Tuning a nanobody against D-dopachrome decarboxylase

The target is D-dopachrome decarboxylase from Caridea, or possibly one domain of it: MPLVTLKTNISSEKIPSDFHVHFTKKLSEVMEKPQERISVTVETEKSMARGGSMDPVCELHIITIGFESKEKTLPLTQEITQYLAEQTGIPPLRIVIYITSVQPTHIGCNGRLMG

The starting nanobody, numbered sequentially along its chain, is: QVQLQESGGGLVQAGGSLRLSCAASGTISKIIYIGWYRQAPGKERELVAGISTRGGVYYADSVKSRFTISRDNAKNTVYLQMNSLKPEDTAVYYCAAYVLTDGGTVYWGQGTQVTVSS

Backbone model:
């Protein structure tokens, strides 16, 4: 059950109108997780800097079960970086991805834990 | 290793046009994004336009509708077409190539001067 939050200082108008749905499909393909178990939040127009610069930047937080090793997290990071650069035009060095792996006992839906 | 060669800068009157070129050579297969930055005297370097290899394009609000970024993959060259130039566009323009590696790498060109006279 991936929980995914994108924060960026660019305006909502610079993000495709179908981004939430398209990104859900992309995440499903790359992570091999069902779309119905993926949540996507997008926060635009945030007051953000990176390296002391207010140039376009985004931070993506992925909370998920699994993805506990570099063998899995590196390909995920690389593919989603390219996808975000494609969809937003943000330079890859200013695309930061943070992955939090959680146990099934620490994520729930419909009053039930995943594990 | 990636080398970037900028060209096309110069002196132009306000309202004029210039086309900047950024030619990439070396191990270019891992480039995923090329950006054009500018730095005026006494100011911070800023991103003015960028293009991803998968087609995403960014323009800063200050140059929107006046500048167009494009690429020619056969020549490994990215262009910045700069129209309706203003004195405020006077700066050194740099291209930067973002390379997908385990640690991420950015290569910079040497810069090309653009001077817009009023």
């Amino acid at each position: 059950m991936p929980l995914v939050t994108l924060k960026t200082n660019i305006s909502s108008e610079k993000i495709p109108s179908d981004f939430h749905v398209h990104f859900t499909k992309k995440l499903s393909e790359v992570m091999e997780k069902p779309q119905e178990r993926i949540s996507v939040t997008v926060e635009t127009e945030k007051s953000m800097a990176r390296g002391g610069s207010m140039d376009p930047v985004c931070e993506l937080h992925i909370i998920t079960i699994g993805f506990e090793s570099k063998e899995k997290t590196l390909p995920l990071t690389q593919e989603i970086t390219q996808y975000l650069a494609e969809q937003t035009g943000i330079p890859p060095l200013r695309i930061v991805i943070y992955i939090t792996s959680v146990q099934p006992t620490h994520i729930g839906c419909n009053g039930r834990l995943m594990g | 290793q990636v080398q970037l060669q900028e060209s096309g800068g110069g002196l132009v009157q306000a309202g004029g046009s210039l086309r900047l070129s950024c030619a990439a050579s070396g191990t270019i297969s891992k480039i995923i994004y090329i950006g054009w930055y500018r730095q005026a005297p006494g100011k911070e370097r800023e991103l003015v336009a960028g293009i991803s290899t998968r087609g995403g394009v960014y323009y800063a609000d200050s140059v929107k509708s006046r500048f167009t970024i494009s690429r020619d993959n056969a020549k490994n060259t990215v262009y910045l077409q700069m129209n309706s130039l203003k004195p405020e566009d006077t700066a050194v323009y740099y291209c930067a190539a973002y390379v997908l590696t385990d640690g991420g790498t950015v290569y910079w060109g040497q810069g090309t001067q653009v001077t817009v006279s009023s």

Nothing here has been measured; all structures and effects on binding are a model's predictions.

What does Y33A+Y98W do to the starting nanobody? Predicted affinity decreases sharply. The binder's Y33, in CDR1, hydrogen bonds to the backbone of target G89 and lies against G89 through P92, while Y98, in CDR3, covers target P91 through L93. Alanine removes one ring and tryptophan enlarges the other, and the model can no longer place the binder reliably. Either mutation could be responsible.

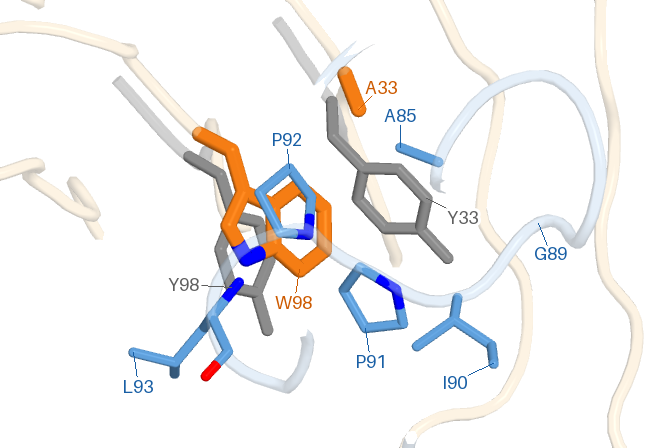
Y33A+Y98W beside target G89 through L93, with old side chains in gray, new ones in orange and target residues in blue. Dashes in these pictures mark polar contacts in a single prediction; the text follows the consensus of the predictions, so the two can differ.

How does S52K+L100S fare? It is expected to be a much weaker binder. In the starting design, S52 in CDR2 rests on target A85, and L100 in CDR3 leans on the target helix at Q78 and Q82. No dependable pose emerges for the candidate. A long lysine may crowd the first site, while serine may be too small for the second.

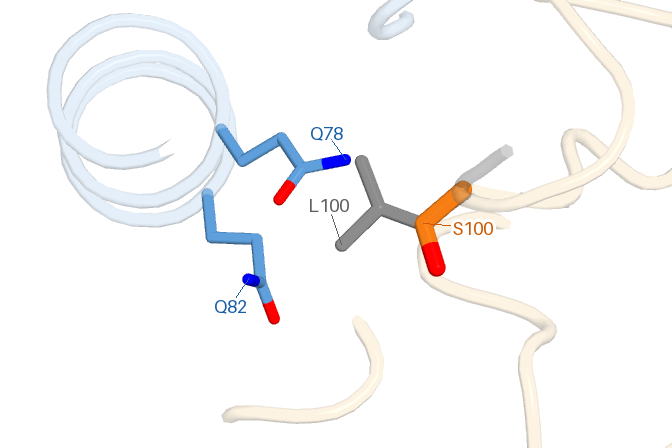
L100S, overlaid on the earlier design's pose, with target Q78 and Q82.

What about Y33H+V57Y? This pair is predicted to weaken binding. Histidine keeps the hydrogen bond to target G89 and the contacts with I90, P91 and P92, but stops packing against G89, perhaps because its ring is smaller. Binder position 57 only grazes the target with either side chain. Elsewhere, the binder's S52 leaves target A85, and its R54 loses a salt bridge to target E79.

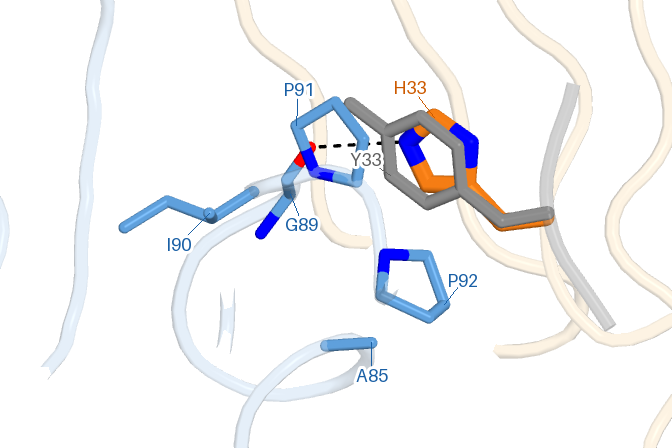
Y33H with target A85 and G89 through P92.

Where does Y58R+D102N lead? The candidate is far less likely to bind, by the model, and its placement is uncertain. The binder's Y58, in CDR2, normally sits against target P56 and G89, and D102, in CDR3, pairs with target K70. Arginine brings a charge to an uncharged contact and asparagine removes one from a salt bridge, so both are plausible costs.

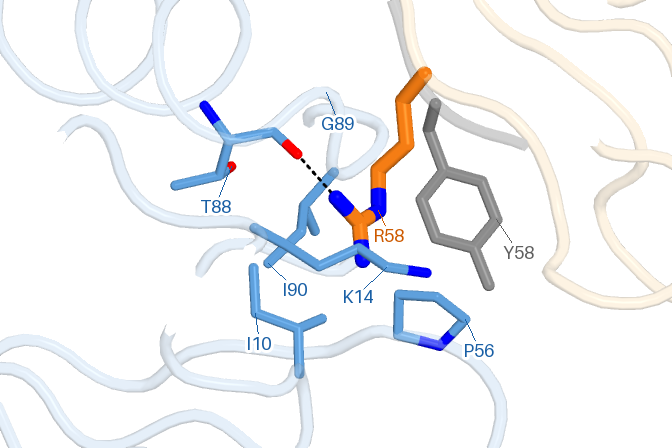
Y58R among target K14, P56, G89 and their neighbors.

What happens with R54F+Y58G? It is expected to reduce affinity greatly. The binder's R54, in CDR2, bridges to target E79, hydrogen bonds to Q82 and touches E86, though it lies near the positive K26. Phenylalanine cannot make those polar bonds, and glycine strips away the ring that covers target P56 and G89. The model finds no convincing pose.

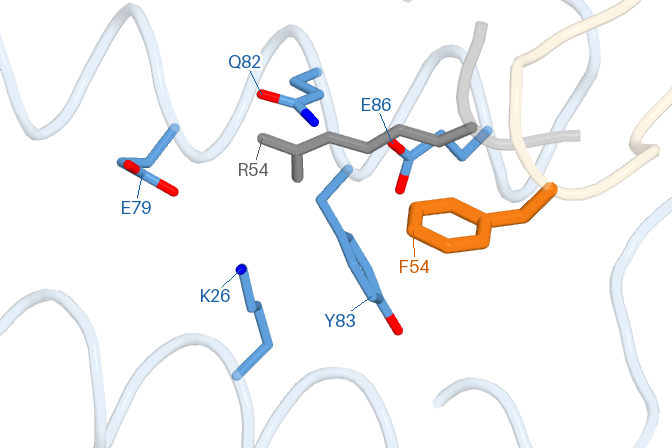
R54F with target K26, E79, Q82 and E86.

How does the nanobody respond to Y33N+Y98F? Predicted affinity decreases steeply, leaving no trustworthy pose. Phenylalanine preserves the ring that meets target P91 through L93, whereas asparagine offers much less surface to target G89 through P92. That makes Y33N the likelier cause, although the pair does not isolate it.

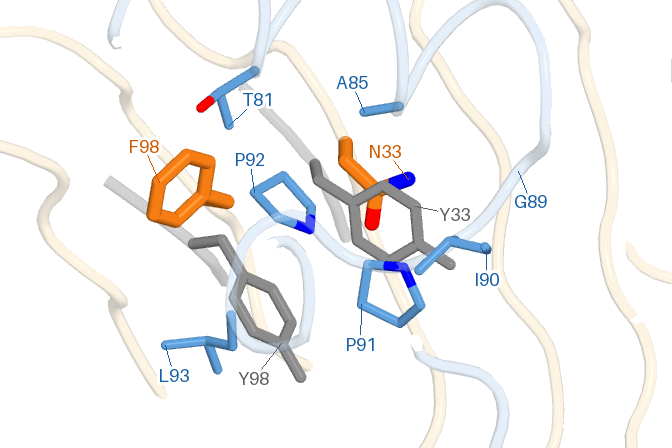
Y33N+Y98F alongside target G89 through L93.

What comes of G56T+Y58H? The model expects a far weaker binder. In CDR2, G56 only brushes target A85 and E86, while threonine packs against E86 and hydrogen bonds to its backbone. Histidine retains the tyrosine's contacts with target P56 and G89. The binder's R54 loses its bridge to target E79 and S52 shifts from target A85 to E86, suggesting a displaced loop, but the contacts hardly explain so large a drop.

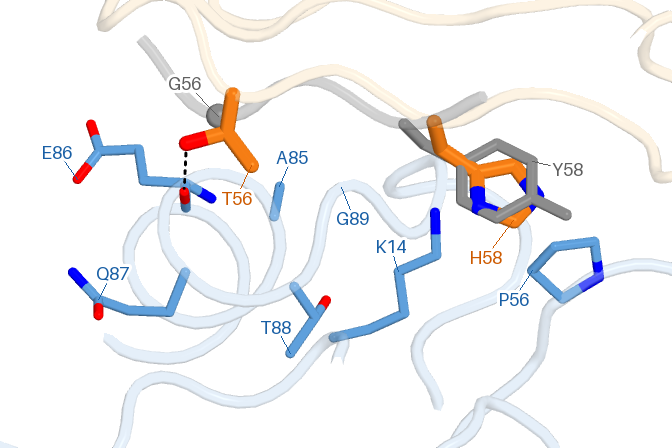
G56T+Y58H with target P56, A85, E86 and G89.

And T101V+D102N, both in CDR3? Together they are expected to reduce affinity. The binder's T101 skims target Q78 and D102 forms a salt bridge with target K70, but neither replacement holds a steady contact. Binder R54 also parts from target E79, so lost charge pairing may be the cost. The starting design is still the running best.

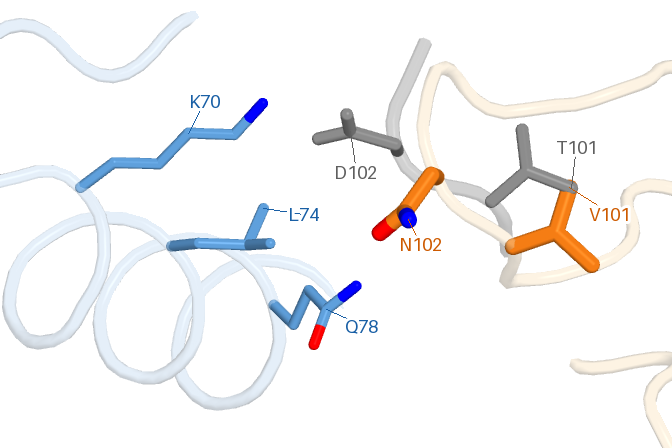
T101V+D102N near target K70, L74 and Q78.

What is the effect of R54H+D102Q? Predicted affinity decreases. Histidine hydrogen bonds to target E86 but gives up the arginine's links to E79 and Q82. Glutamine rests against target L74 instead of pairing with K70, and the binder's L100 slips off target Q82. The new neutral contacts apparently fail to cover the losses.

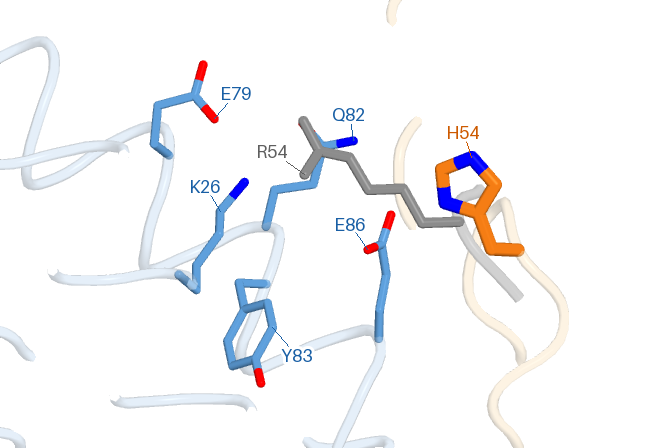
R54H beside target K26, E79, Q82 and E86.

How does R54K+Y98E compare? It is predicted to strengthen binding and becomes the running best. Lysine keeps only the contact with target E86, shedding the bonds to E79 and Q82 but also the close approach to the like-charged K26. Glutamate still lies against target P91 and L93, and adds a hydrogen bond to the L93 backbone. Meanwhile, binder L47 gains packing against target D55 and binder I32 leaves target Q82. The new bond or the eased repulsion may account for the gain, but neither mutation is tested alone.

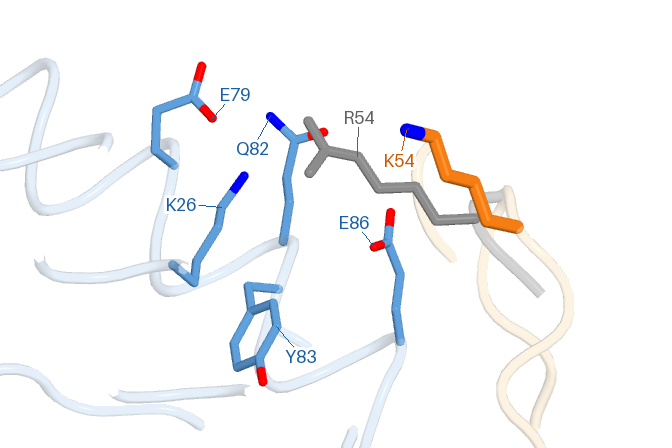
R54K with target K26, E79, Q82 and E86.

On that background, what does G56Y+D102P do? It is predicted to weaken binding severely. Tyrosine reaches target E86, and the binder's K54 gains a salt bridge there, while proline loses what is now only a faint contact with target K70. Packing also disappears between binder L47 and target D55, and between binder S52 and target A85. Replacing a flexible glycine or introducing a rigid proline may distort the loops.

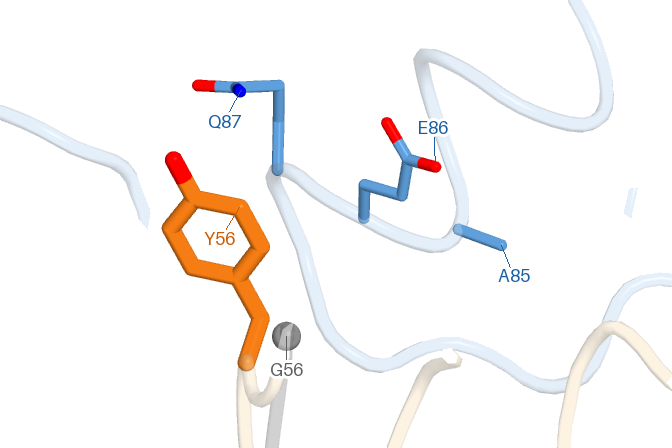
G56Y next to target A85, E86 and Q87.

What about Y33R+E98D? This candidate is much less likely to bind, by the model, which cannot settle on a pose. Arginine replaces the ring lying along target G89 through P92. Aspartate keeps the glutamate's charge but is one carbon shorter, and may not reach the backbone of target L93.

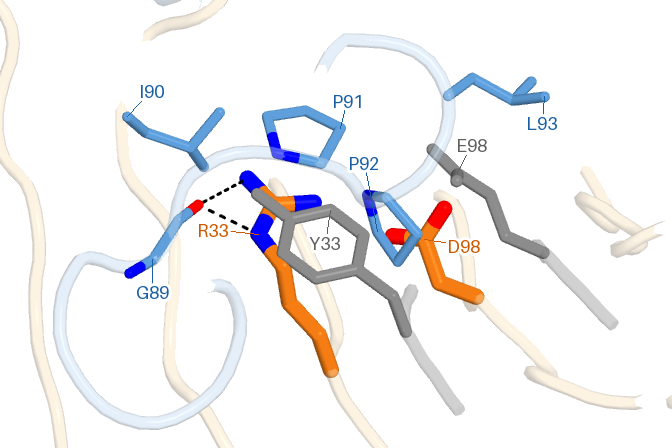
Y33R+E98D with target G89 through L93.

What follows from S52A+T53S in CDR2? Predicted affinity increases, and both mutations join the running best. Where serine touches target A85, alanine touches both A85 and E86. The binder's T53 has no lasting contact, but S53 hydrogen bonds through its backbone to target E86. Slightly smaller side chains may let the loop nestle against the end of the target helix, though their separate shares are unknown.

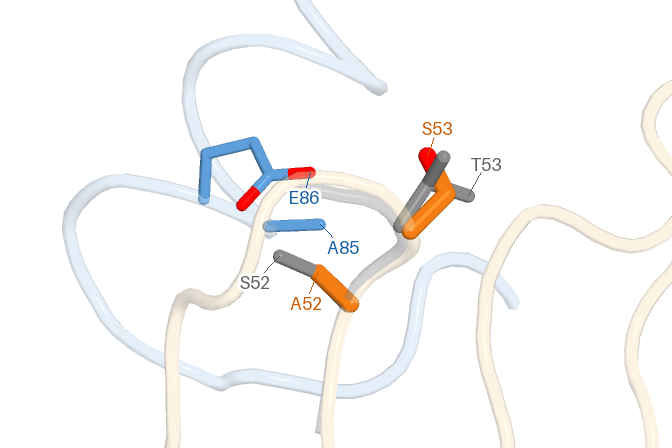
S52A+T53S beside target A85 and E86.

Where does Y33S+Y58R take the new running best? It is expected to reduce affinity drastically, and no reliable pose remains. The binder's Y33 covers target G89 through P92, and its Y58 now lies against target K14 as well as P56 and G89. Serine is probably too small to fill the first site, and arginine may be repelled by target K14 at the second. With both rings removed together, the costs cannot be separated.

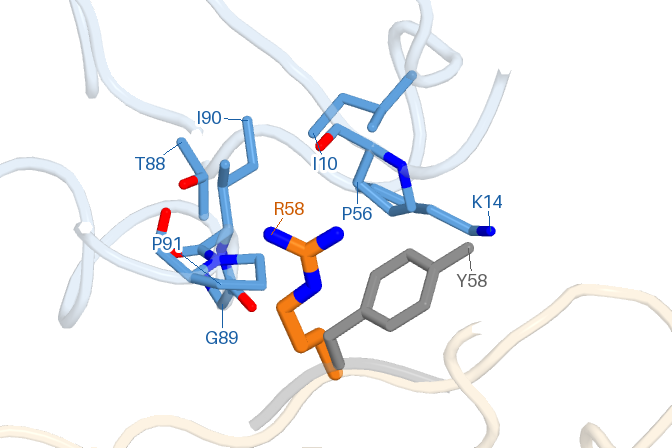
Y58R, overlaid on the earlier design's pose, with target K14, P56 and G89.

How does I32F+V106L fare? Predicted affinity is about unchanged, and the running best stays. In CDR1, phenylalanine keeps the isoleucine's contact with target Q82 but not P92. In CDR3, leucine meets target L93 just as valine does. Binder L100 loses target Q78 and binder D102 loses its bridge to target K70, which suggests those contacts are dispensable or compensated here.

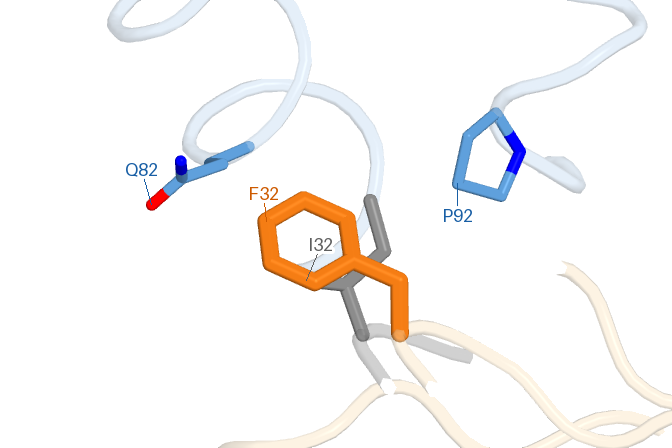
I32F with target Q82 and P92.

What happens with K54N+Y59T, both in CDR2? The pair is predicted to weaken binding and is not kept. Like the lysine, asparagine touches and hydrogen bonds to target E86, and threonine preserves the tyrosine's backbone bond to target K14. However, the binder's S53, G55 and G56 all lose their backbone hydrogen bonds to target E86. A looser hold on that glutamate is the likely cost, though either mutation could have shifted the loop.

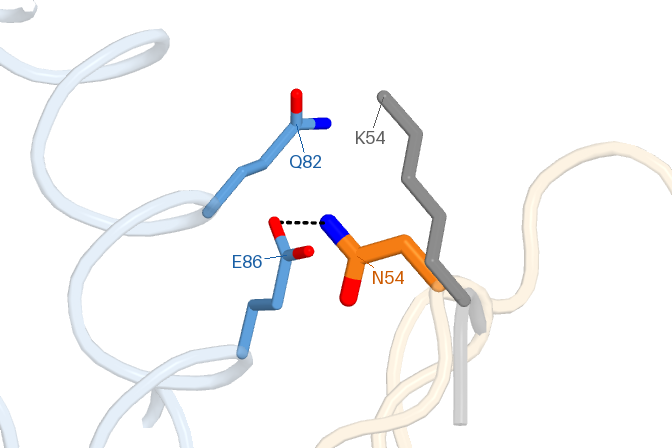
K54N beside target Q82 and E86.

The best design overall carries S52A+T53S+R54K+Y98E. It is expected to be a far stronger binder than the starting nanobody, and the model is confident in its interface. Its sequence is: QVQLQESGGGLVQAGGSLRLSCAASGTISKIIYIGWYRQAPGKERELVAGIASKGGVYYADSVKSRFTISRDNAKNTVYLQMNSLKPEDTAVYYCAAEVLTDGGTVYWGQGTQVTVSS

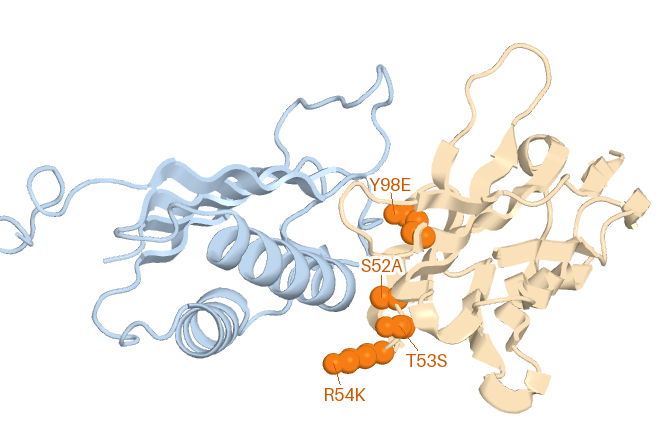
The whole final complex, with the target in pale blue, the binder in pale orange and the side chains that differ from the start as orange spheres.

So what does this target want from a binder? The predictions favor close coverage of the target loop from G89 to L93. Tyrosine at binder position 33 lies along that loop and bonds to its backbone, while tyrosine at 58 spans target K14, P56 and G89. Every candidate that replaces either tyrosine loses predicted affinity, though always alongside a second mutation. At binder position 98, the favored design has a glutamate, which both lies against the loop and bonds to the backbone of target L93.

Around target E86, the predictions favor a compact CDR2, with small side chains at 52 and 53, lysine at 54 and glycines at 55 and 56, so that the binder's backbone supplies the hydrogen bonds. Nonpolar side chains at binder positions 32, 47, 100 and 106 add packing, with some room for larger ones at 32 and 106. Binder D61, K64 and D102 pair with target K14, E13 and K70, respectively, although the first two are untested and the last bridge comes and goes. The changes to avoid, by the model, are replacing either tyrosine, adding bulk at binder position 52 or 56, and anything that pulls the CDR2 backbone away from target E86.